# Interface changes in a minibinder against an ABM domain-containing protein

The binder covers a mostly helical surface of its target, an ABM domain-containing protein. One stretch of this surface presents methionines and leucines beside lysines, and another presents small nonpolar residues along with histidine, glutamine and arginine.

Target sequence: MNPIAQTPQPPYYAVIFVSERTEDDTDYGKMADKMVELASLQDGFLGIESARDEGVGITVSYWTSPEAIQQWKDHAAHQVAQQRGKKEWYKRFALRVCKVERDAFFEI

Starting binder, 72 residues: QEFESPAEANEYYTENYTEDELDELAREARRAGDKEMAFILTLSAIVVDAIQNGLGSREEILRAVRGSFQRF

The two are predicted to dock like this:
Amino acid sequence: MNPIAQTPQPPYYAVIFVSERTEDDTDYGKMADKMVELASLQDGFLGIESARDEGVGITVSYWTSPEAIQQWKDHAAHQVAQQRGKKEWYKRFALRVCKVERDAFFEI
Amino acid sequence: QEFESPAEANEYYTENYTEDELDELAREARRAGDKEMAFILTLSAIVVDAIQNGLGSREEILRAVRGSFQRF
């Protein structure tokens, strides 16, 4: 899988999710993988990028519209996964919704 | 297996398969290009995880995710 999302020409939207996790996060990766699979099946999904270091994670998902973002936010399965995370995996997190107006790609 | 609705399929899979089995079946459906089945199986694995980890009863969790099928 390409670690850099192949997004279309702007404008498009990004959701930035930054989390600090608890010490007991052994099942987190399996749920995160399922969330990526569900998100990739949503109308308006354009791609996803993540990086994790011990205890901190950053995930950026890309969407065609604010309406697609709202639909994913309201998705019942996504809400169940967030409930699990708030109970067991996250100490704190921040979520930011952004419009991407310009982008640039570089490759050797 | 033939089901009248995605929700009926979700109930069947959550009752009859483990989370790991559902994850594998979902990967197979995705590789085959079967988006509806990949969605149902992934959702079913999430429901099994939620039940096993005490987020609610089977009935409560299945009810909570039922809205996810409106697009299929």
């Amino acid at each position: 899988m390409n670690p850099i999302a192949q997004t279309p020409q702007p404008p498009y939207y990004a959701v930035i999710f930054v989390s600090e996790r608890t010490e007991d996060d052994t099942d987190y990766g399996k749920m995160a993988d399922k969330m990526v699979e569900l998100a990739s099946l949503q109308d308006g999904f354009l791609g996803i990028e993540s990086a994790r270091d011990e205890g901190v994670g950053i995930t950026v998902s890309y969407w065609t519209s604010p309406e697609a973002i709202q639909q994913w936010k309201d998705h019942a399965a996504h809400q169940v996964a967030q409930q699990r995370g708030k109970k067991e995996w996250y100490k704190r997190f921040a979520l930011r919704v952004c419009k991407v107006e310009r982008d640039a790609f570089f490759e050797i | 297996q033939e089901f009248e609705s995605p929700a009926e399929a979700n109930e069947y899979y959550t009752e009859n398969y483990t989370e790991d089995e559902l994850d594998e079946l979902a990967r197979e459906a995705r590789r085959a290009g079967d988006k509806e089945m990949a969605f149902i199986l992934t959702l079913s694995a999430i429901v099994v995880d939620a039940i096993q980890n005490g987020l609610g009863s089977r009935e409560e969790i299945l009810r909570a995710v039922r809205g996810s099928f409106q697009r299929f």

Helix 3 of the binder lies across target Met31, Lys34, Met35, Leu38 and Leu41 and reaches Arg84. Helix 2 brings acidic residues to target Lys30 and Lys34, while helix 4 sits near target His75 and Ala77. All structures and outcomes here come from computation, and none from experiment. Each round modifies the best design so far, called the incumbent, and changes are carried forward only when they improve on it.

Round 1. Binder Asp20 changes to Thr and Asp23 to Ser, in helix 2, where they form salt bridges with target Lys30 and Lys34, respectively. The predicted result is a regression from the incumbent. The variant has no reliable placement on the target, plausibly because short neutral side chains give up the attraction to the lysines.

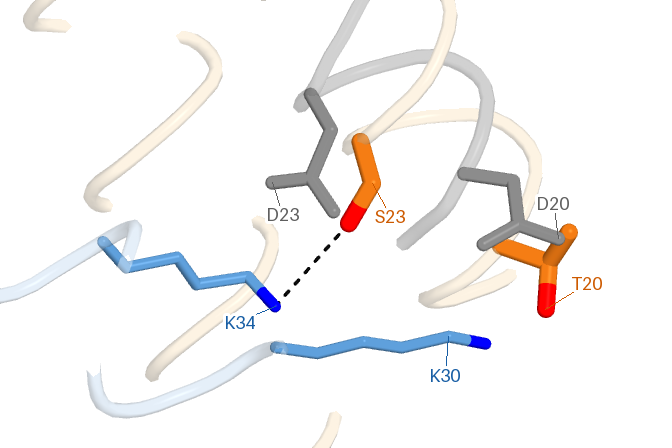
Binder Asp20 to Thr and Asp23 to Ser, with old side chains in gray, new ones in orange, and target Lys30 and Lys34 in blue. The close-ups each come from a single predicted structure, whose polar contacts are dashed; the text goes by what most predictions agree on, which may be fewer bonds.

Round 2. Binder Phe39, in helix 3 against target Leu38, Leu41 and His75, changes to Gln. In the model, the complex is about as stable as before. Gln39 keeps the leucine contacts and hydrogen-bonds to target Gln42. This may offset the loss of its His75 contact and of a bond from binder Ser68 to the backbone of target Ala77.

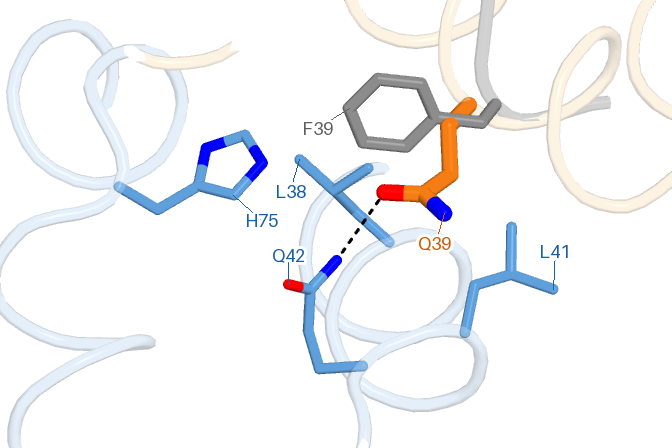
Binder Phe39 to Gln, with target Leu38, Leu41, Gln42 and His75.

Round 3. Binder Leu55, a loop residue resting on target Arg84, changes to Asp. The model suggests that affinity is lower than before. No dependable bound arrangement emerges. Although Asp could in principle pair with arginine, nonpolar packing may matter more here.

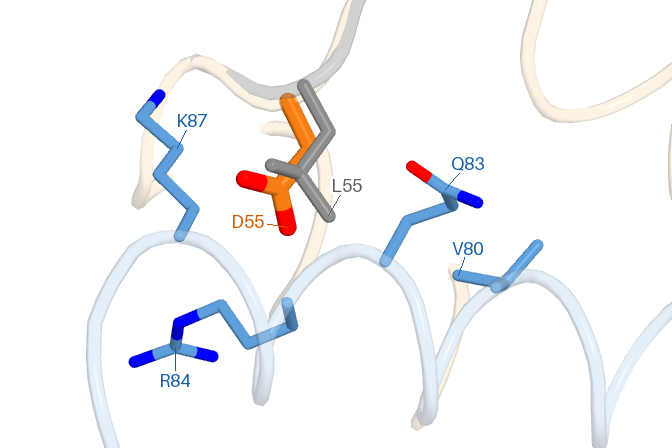
Binder Leu55 to Asp, with target Val80, Gln83, Arg84 and Lys87.

Round 4. Binder Asp20, paired with target Lys30, changes to Tyr, and Ile46, in helix 3 against target Met31, Lys34, Met35 and Leu38, changes to Trp. The variant is predicted to engage the target less strongly than the incumbent. Its position is uncertain, and either crowding by Trp or the missing charge could be responsible.

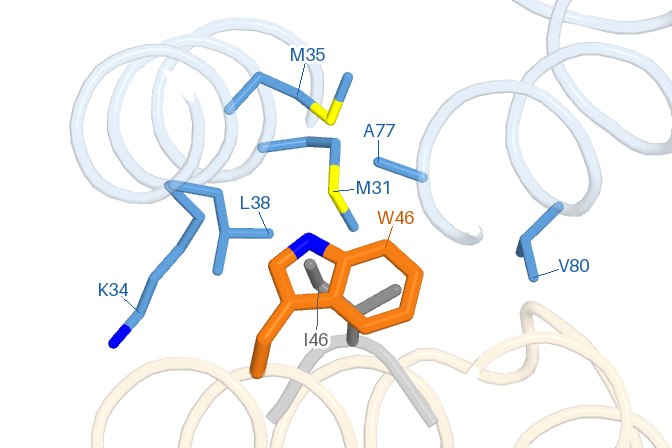
Binder Ile46 to Trp, with target Met31, Lys34, Met35 and Leu38.

Round 5. Binder Asn53 changes to His and Val65 to Thr. Asn53, in helix 3, hydrogen-bonds to target Arg84 and has a backbone bond with Lys87, while Val65, in helix 4, grazes target Ala76, Ala77 and Val80. The prediction shows essentially no change from the incumbent. His53 preserves the Asn contacts and Thr65 settles against Ala76, so the interface appears to shift only in detail.

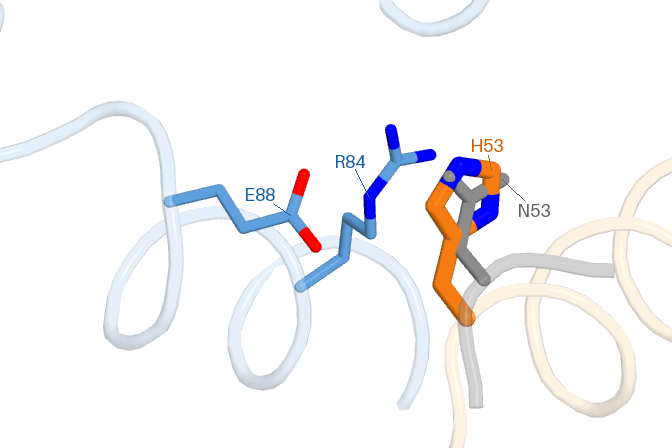
Binder Asn53 to His, with target Arg84 and Glu88.

Round 6. Binder Ile46, on the target's methionine patch, changes to Tyr, and Asp49 changes to Asn. Asp49, also in helix 3, touches target Met31 and forms a salt bridge with Arg84. When the pair is modeled, the complex is destabilized. The binder cannot be placed with confidence, which could reflect the bulky ring, the neutralized charge or both.

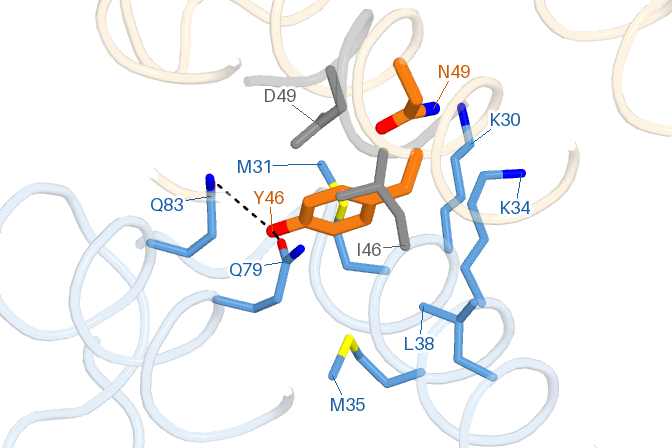
Binder Ile46 to Tyr and Asp49 to Asn, with target Met31, Lys34, Met35 and Leu38.

Round 7. Binder Ala38, in helix 3 with no steady target contact, changes to Val, and Ala64, in helix 4 and just brushing target Ala76, changes to Lys. The model suggests higher affinity than before, and both changes enter the incumbent. Val38 packs against target Glu37, and Lys64 hydrogen-bonds to target Gln83. The larger side chains seem to span gaps that alanine leaves open, though their separate contributions are unknown.

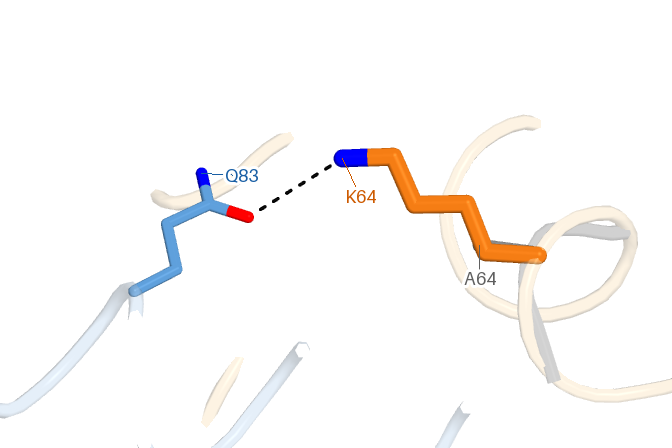
Binder Ala64 to Lys, with target Gln83.

Round 8. Binder Asp23, paired with target Lys34, changes to Glu, and Leu55, now against target Gln83 and Arg84, changes to Tyr. The variant is expected to bind far less strongly than the incumbent. Glu23 reaches target Lys30 as well as Lys34, and Tyr55 adds contacts with target Lys87 and Glu88. However, backbone hydrogen bonds from binder position 55 to Gln83 and from binder Asn53 to Lys87 disappear, so the ring may be unseating the loop.

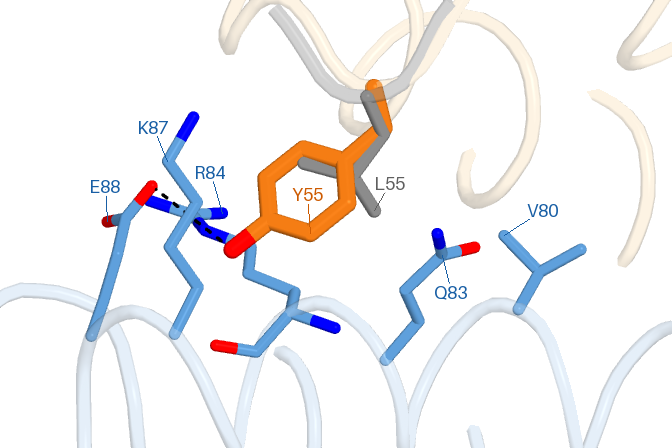
Binder Leu55 to Tyr, with target Gln83, Arg84, Lys87 and Glu88.

Round 9. Binder Lys35, in helix 3 against target Leu41, changes to Met, and Asn53, bonded to target Arg84 and Lys87, changes to Glu. The computed outcome is a step back from the incumbent. Met35 still touches Leu41. Glu53 gains a salt bridge with Arg84 but lies near target Asp27 and Glu88, whose repulsion may outweigh it.

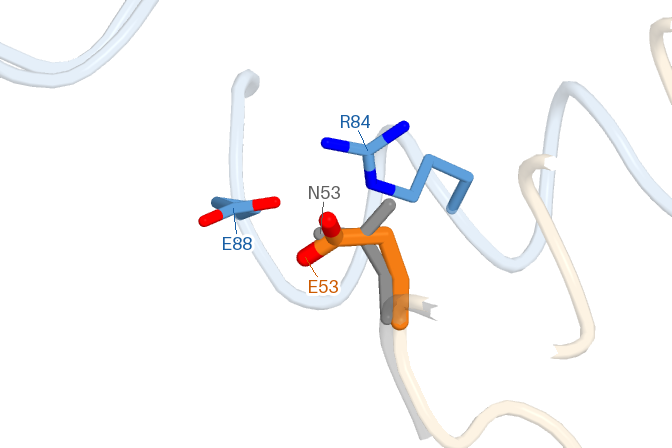
Binder Asn53 to Glu, with target Arg84 and Glu88.

Round 10. Binder Thr42, in helix 3 against target Lys34 and Leu38, changes to Ser. The modeled complex is destabilized. Ser42 retains only the Leu38 contact, suggesting that the threonine methyl group supplies useful packing.

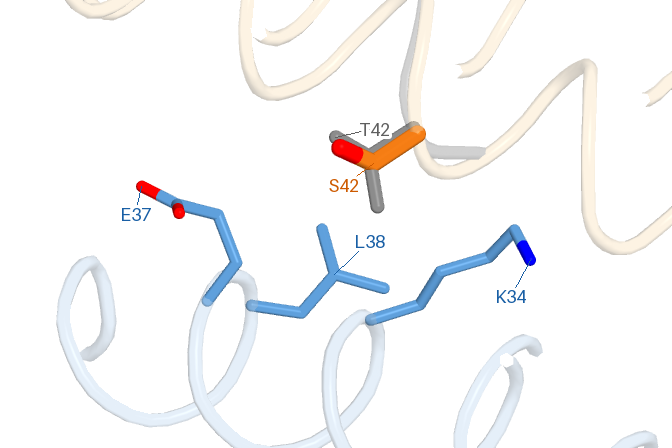
Binder Thr42 to Ser, with target Lys34, Glu37 and Leu38.

Round 11. Binder Val38, on target Glu37, changes to Leu, and Asn53, at target Arg84 and Lys87, changes to His. The model leaves affinity about where it was. His53 keeps the existing bonds, and Leu38 extends to target Leu41 without evident benefit.

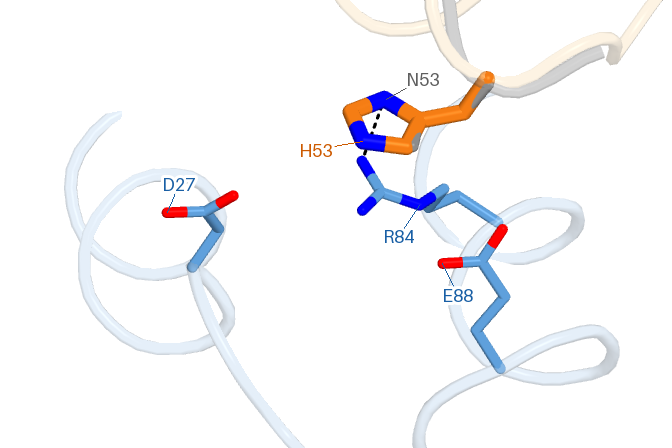
Binder Asn53 to His, with target Asp27, Arg84 and Glu88.

Round 12. Binder Gly54, a loop residue in marginal contact with target Lys87, changes to Tyr. This variant is predicted to engage the target much less strongly than the incumbent. It adopts no trustworthy bound position. Glycine permits backbone angles that other residues disfavor, and the turn after helix 3 may depend on them.

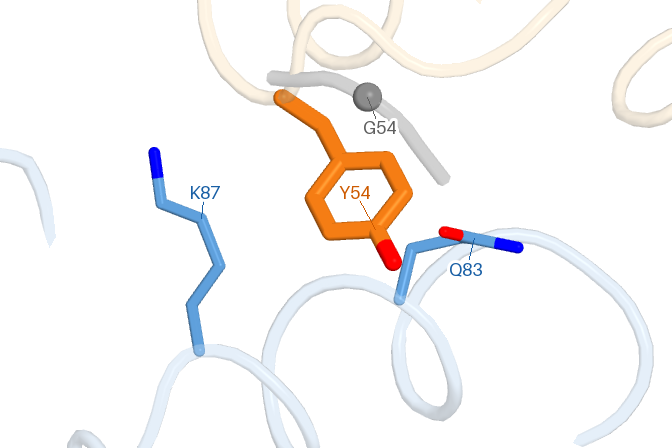
Binder Gly54 to Tyr, with target Gln83 and Lys87.

Round 13. Binder Ile46, touching target Met31, Lys34, Met35, Leu38 and Val80, changes to Val, and Gln70, in helix 4 without a steady target contact, changes to Lys. The prediction is an improvement on the incumbent, and both changes are kept. Val46 trades Leu38 for target Ala77, while Lys70 finds no lasting partner. The smaller valine may let helix 3 sit more comfortably, but an indirect effect of Lys70 cannot be excluded.

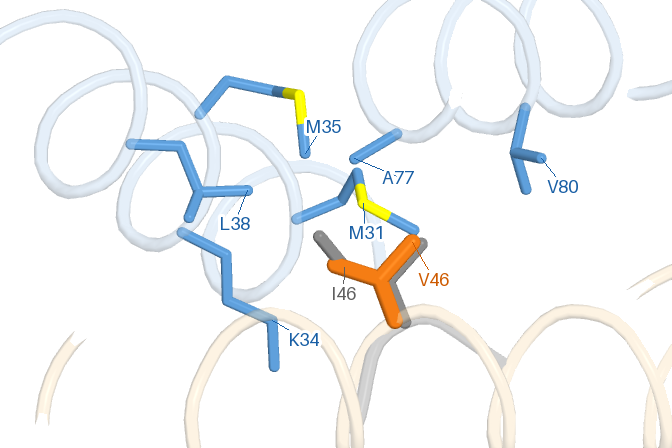
Binder Ile46 to Val, with target Met31, Lys34, Met35, Leu38, Ala77 and Val80.

Round 14. Binder Asn53, bonded to target Arg84 and Lys87, changes to His on its own. The stability of the modeled complex is essentially unaffected. His53 loses the backbone bond with Lys87 but still packs and hydrogen-bonds at Arg84, which appears sufficient.

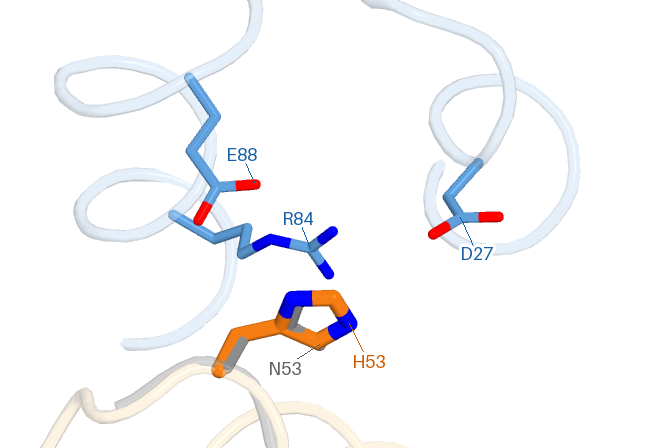
Binder Asn53 to His, shown beside target Asp27, Arg84 and Glu88.

Round 15. Binder Asp49, which touches target Met31, pairs with Arg84 and lies near the like-charged Asp27, changes to Trp. The model suggests far lower affinity than before. Trp49 touches target Met31, Val80, Ala81, Arg84 and Trp89, but the salt bridge is gone. Binder Val46 also loses target Val80, and binder Asn53 and Leu55 lose backbone bonds, so the ring probably pushes its neighbors out of place.

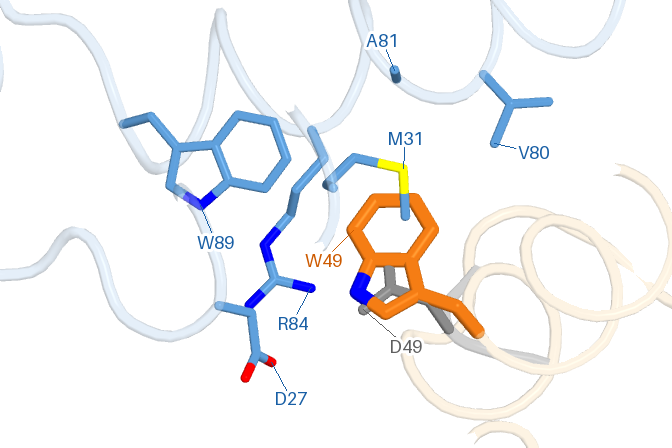
Binder Asp49 to Trp, with target Asp27, Met31, Val80, Ala81, Arg84 and Trp89.

Round 16. Binder Lys35 changes to Gln and Ala45 to Gln, at helix 3 positions that touch target Leu41 and Lys34, respectively. The variant is computed to bind far less strongly than the incumbent. Both contacts persist, but binder Asp20 and Asp23 lose their salt bridges to target Lys30 and Lys34. One possibility is that the longer Gln45 gets in the way of this charge pairing.

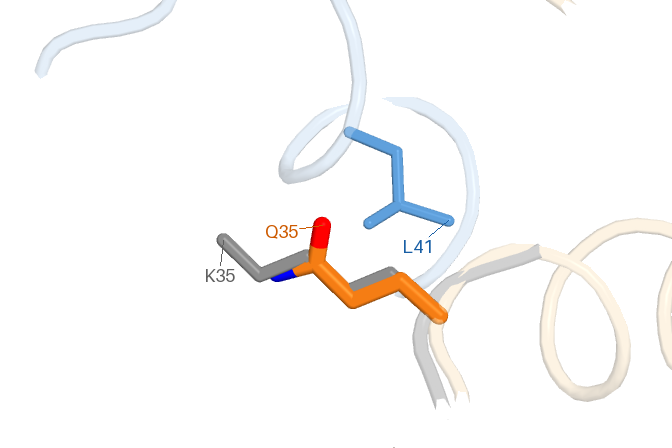
Binder Lys35 to Gln, with target Leu41.

Round 17. Binder Val46, among target Met31, Lys34, Met35, Ala77 and Val80, changes to Met. The predicted result is a large regression from the incumbent. Met46 exchanges Val80 for target Leu38, while binder Thr42 and Asp49 lose contact with target Glu37 and Met31, respectively. Despite contacts gained elsewhere, the long side chain seems to disturb the seating of helix 3.

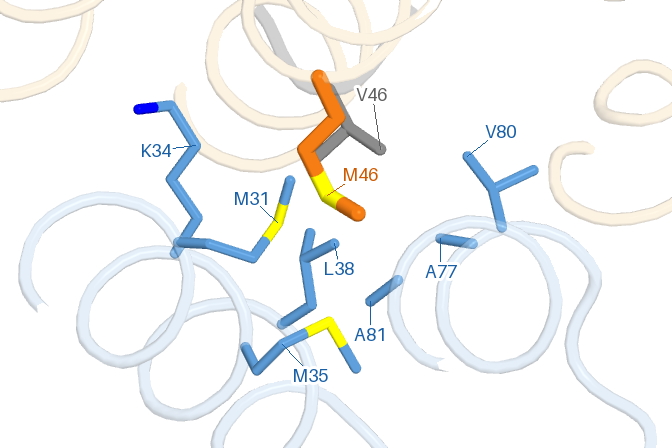
Binder Val46 to Met, with target Met31, Lys34, Met35, Leu38, Ala77 and Val80.

Round 18. Binder Ser68, in helix 4 and by now only skimming target His75, Ala76 and Ala77, changes to Leu. When this is modeled, the complex is stabilized, and Leu68 joins the incumbent. It packs against His75 and Ala76, and the bond from binder Lys64 to target Gln83, which had lapsed, returns. The added nonpolar surface likely outweighs the packing lost by binder Leu43 and Val65.

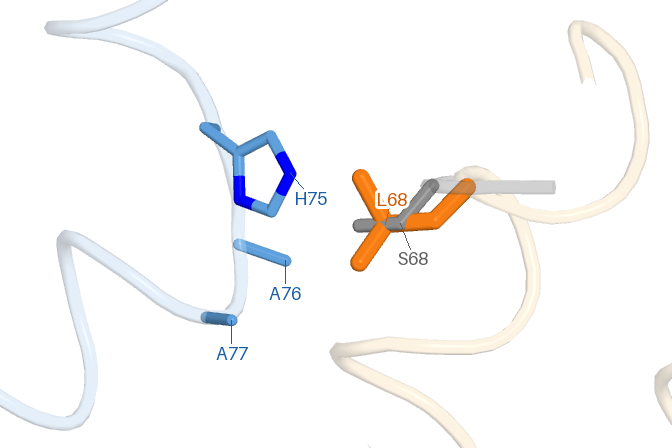
Binder Ser68 to Leu, with target His75, Ala76 and Ala77.

Round 19. Binder Asp23, paired with target Lys34, changes to Gln, and Leu68, on target His75 and Ala76, changes to Ile. The model puts affinity far lower than before. Ile68 keeps the same partners, but Gln23 touches Lys34 without a salt bridge. Binder Glu19 also stops packing on that lysine, and binder Lys64 loses target Gln83. The missing charge is a plausible cause, although the different branching of Ile may contribute.

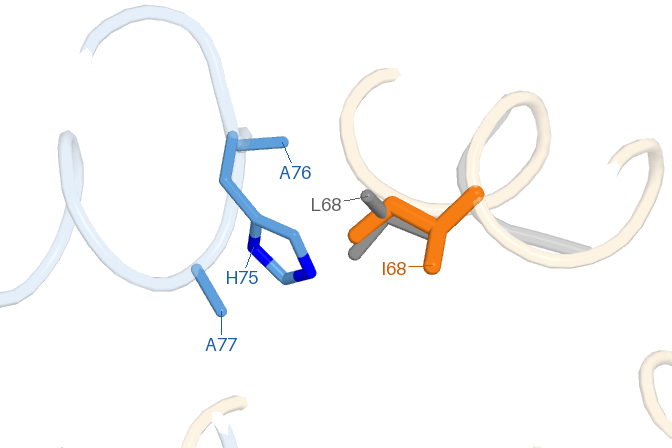
Binder Leu68 to Ile, with target His75, Ala76 and Ala77.

The best design is the incumbent from round 18, carrying Ala38 to Val, Ile46 to Val, Ala64 to Lys, Ser68 to Leu and Gln70 to Lys. It is predicted to be far better than the starting binder, and its interface is modeled with confidence.

Final binder: QEFESPAEANEYYTENYTEDELDELAREARRAGDKEMVFILTLSAVVVDAIQNGLGSREEILRKVRGLFKRF

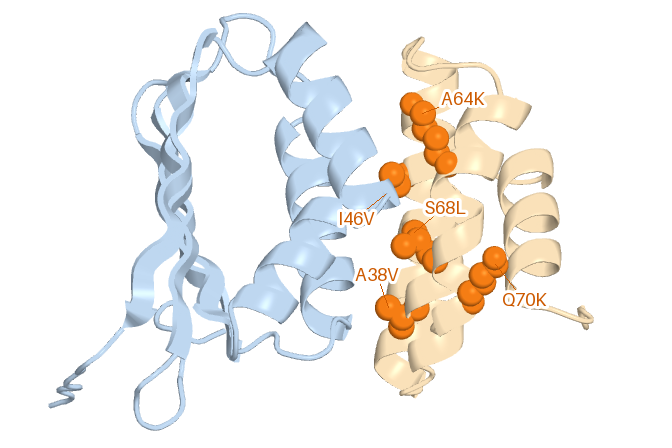
The whole final complex, with the target in pale blue, the binder in pale orange, and side chains that differ from the start as orange spheres.

Against this target, the predictions favor a binder whose helix 3 meets target Met31, Lys34, Met35 and Leu38 with compact side chains: Thr at 42, Ala at 45 and Val at 46. Around this center they favor Leu68 on target His75 and Ala76 and, tested only as a pair, Val38 on target Glu37 with Lys64 at target Gln83. Binder position 39 tolerates Gln as well as Phe, and position 53 accepts either Asn or His as a hydrogen-bonding partner for target Arg84.

The predictions also favor keeping binder Asp20, Asp23 and Asp49 opposite target Lys30, Lys34 and Arg84, although positions 20 and 23 were changed only in combinations. The binder loop fares best with Gly54 and Leu55. The models count against long or aromatic side chains in the center of helix 3, removal of the salt bridges and, more tentatively, an added acid near target Asp27 and Glu88. Extra contacts bring no predicted benefit when they come at the cost of the central packing and charge pairing.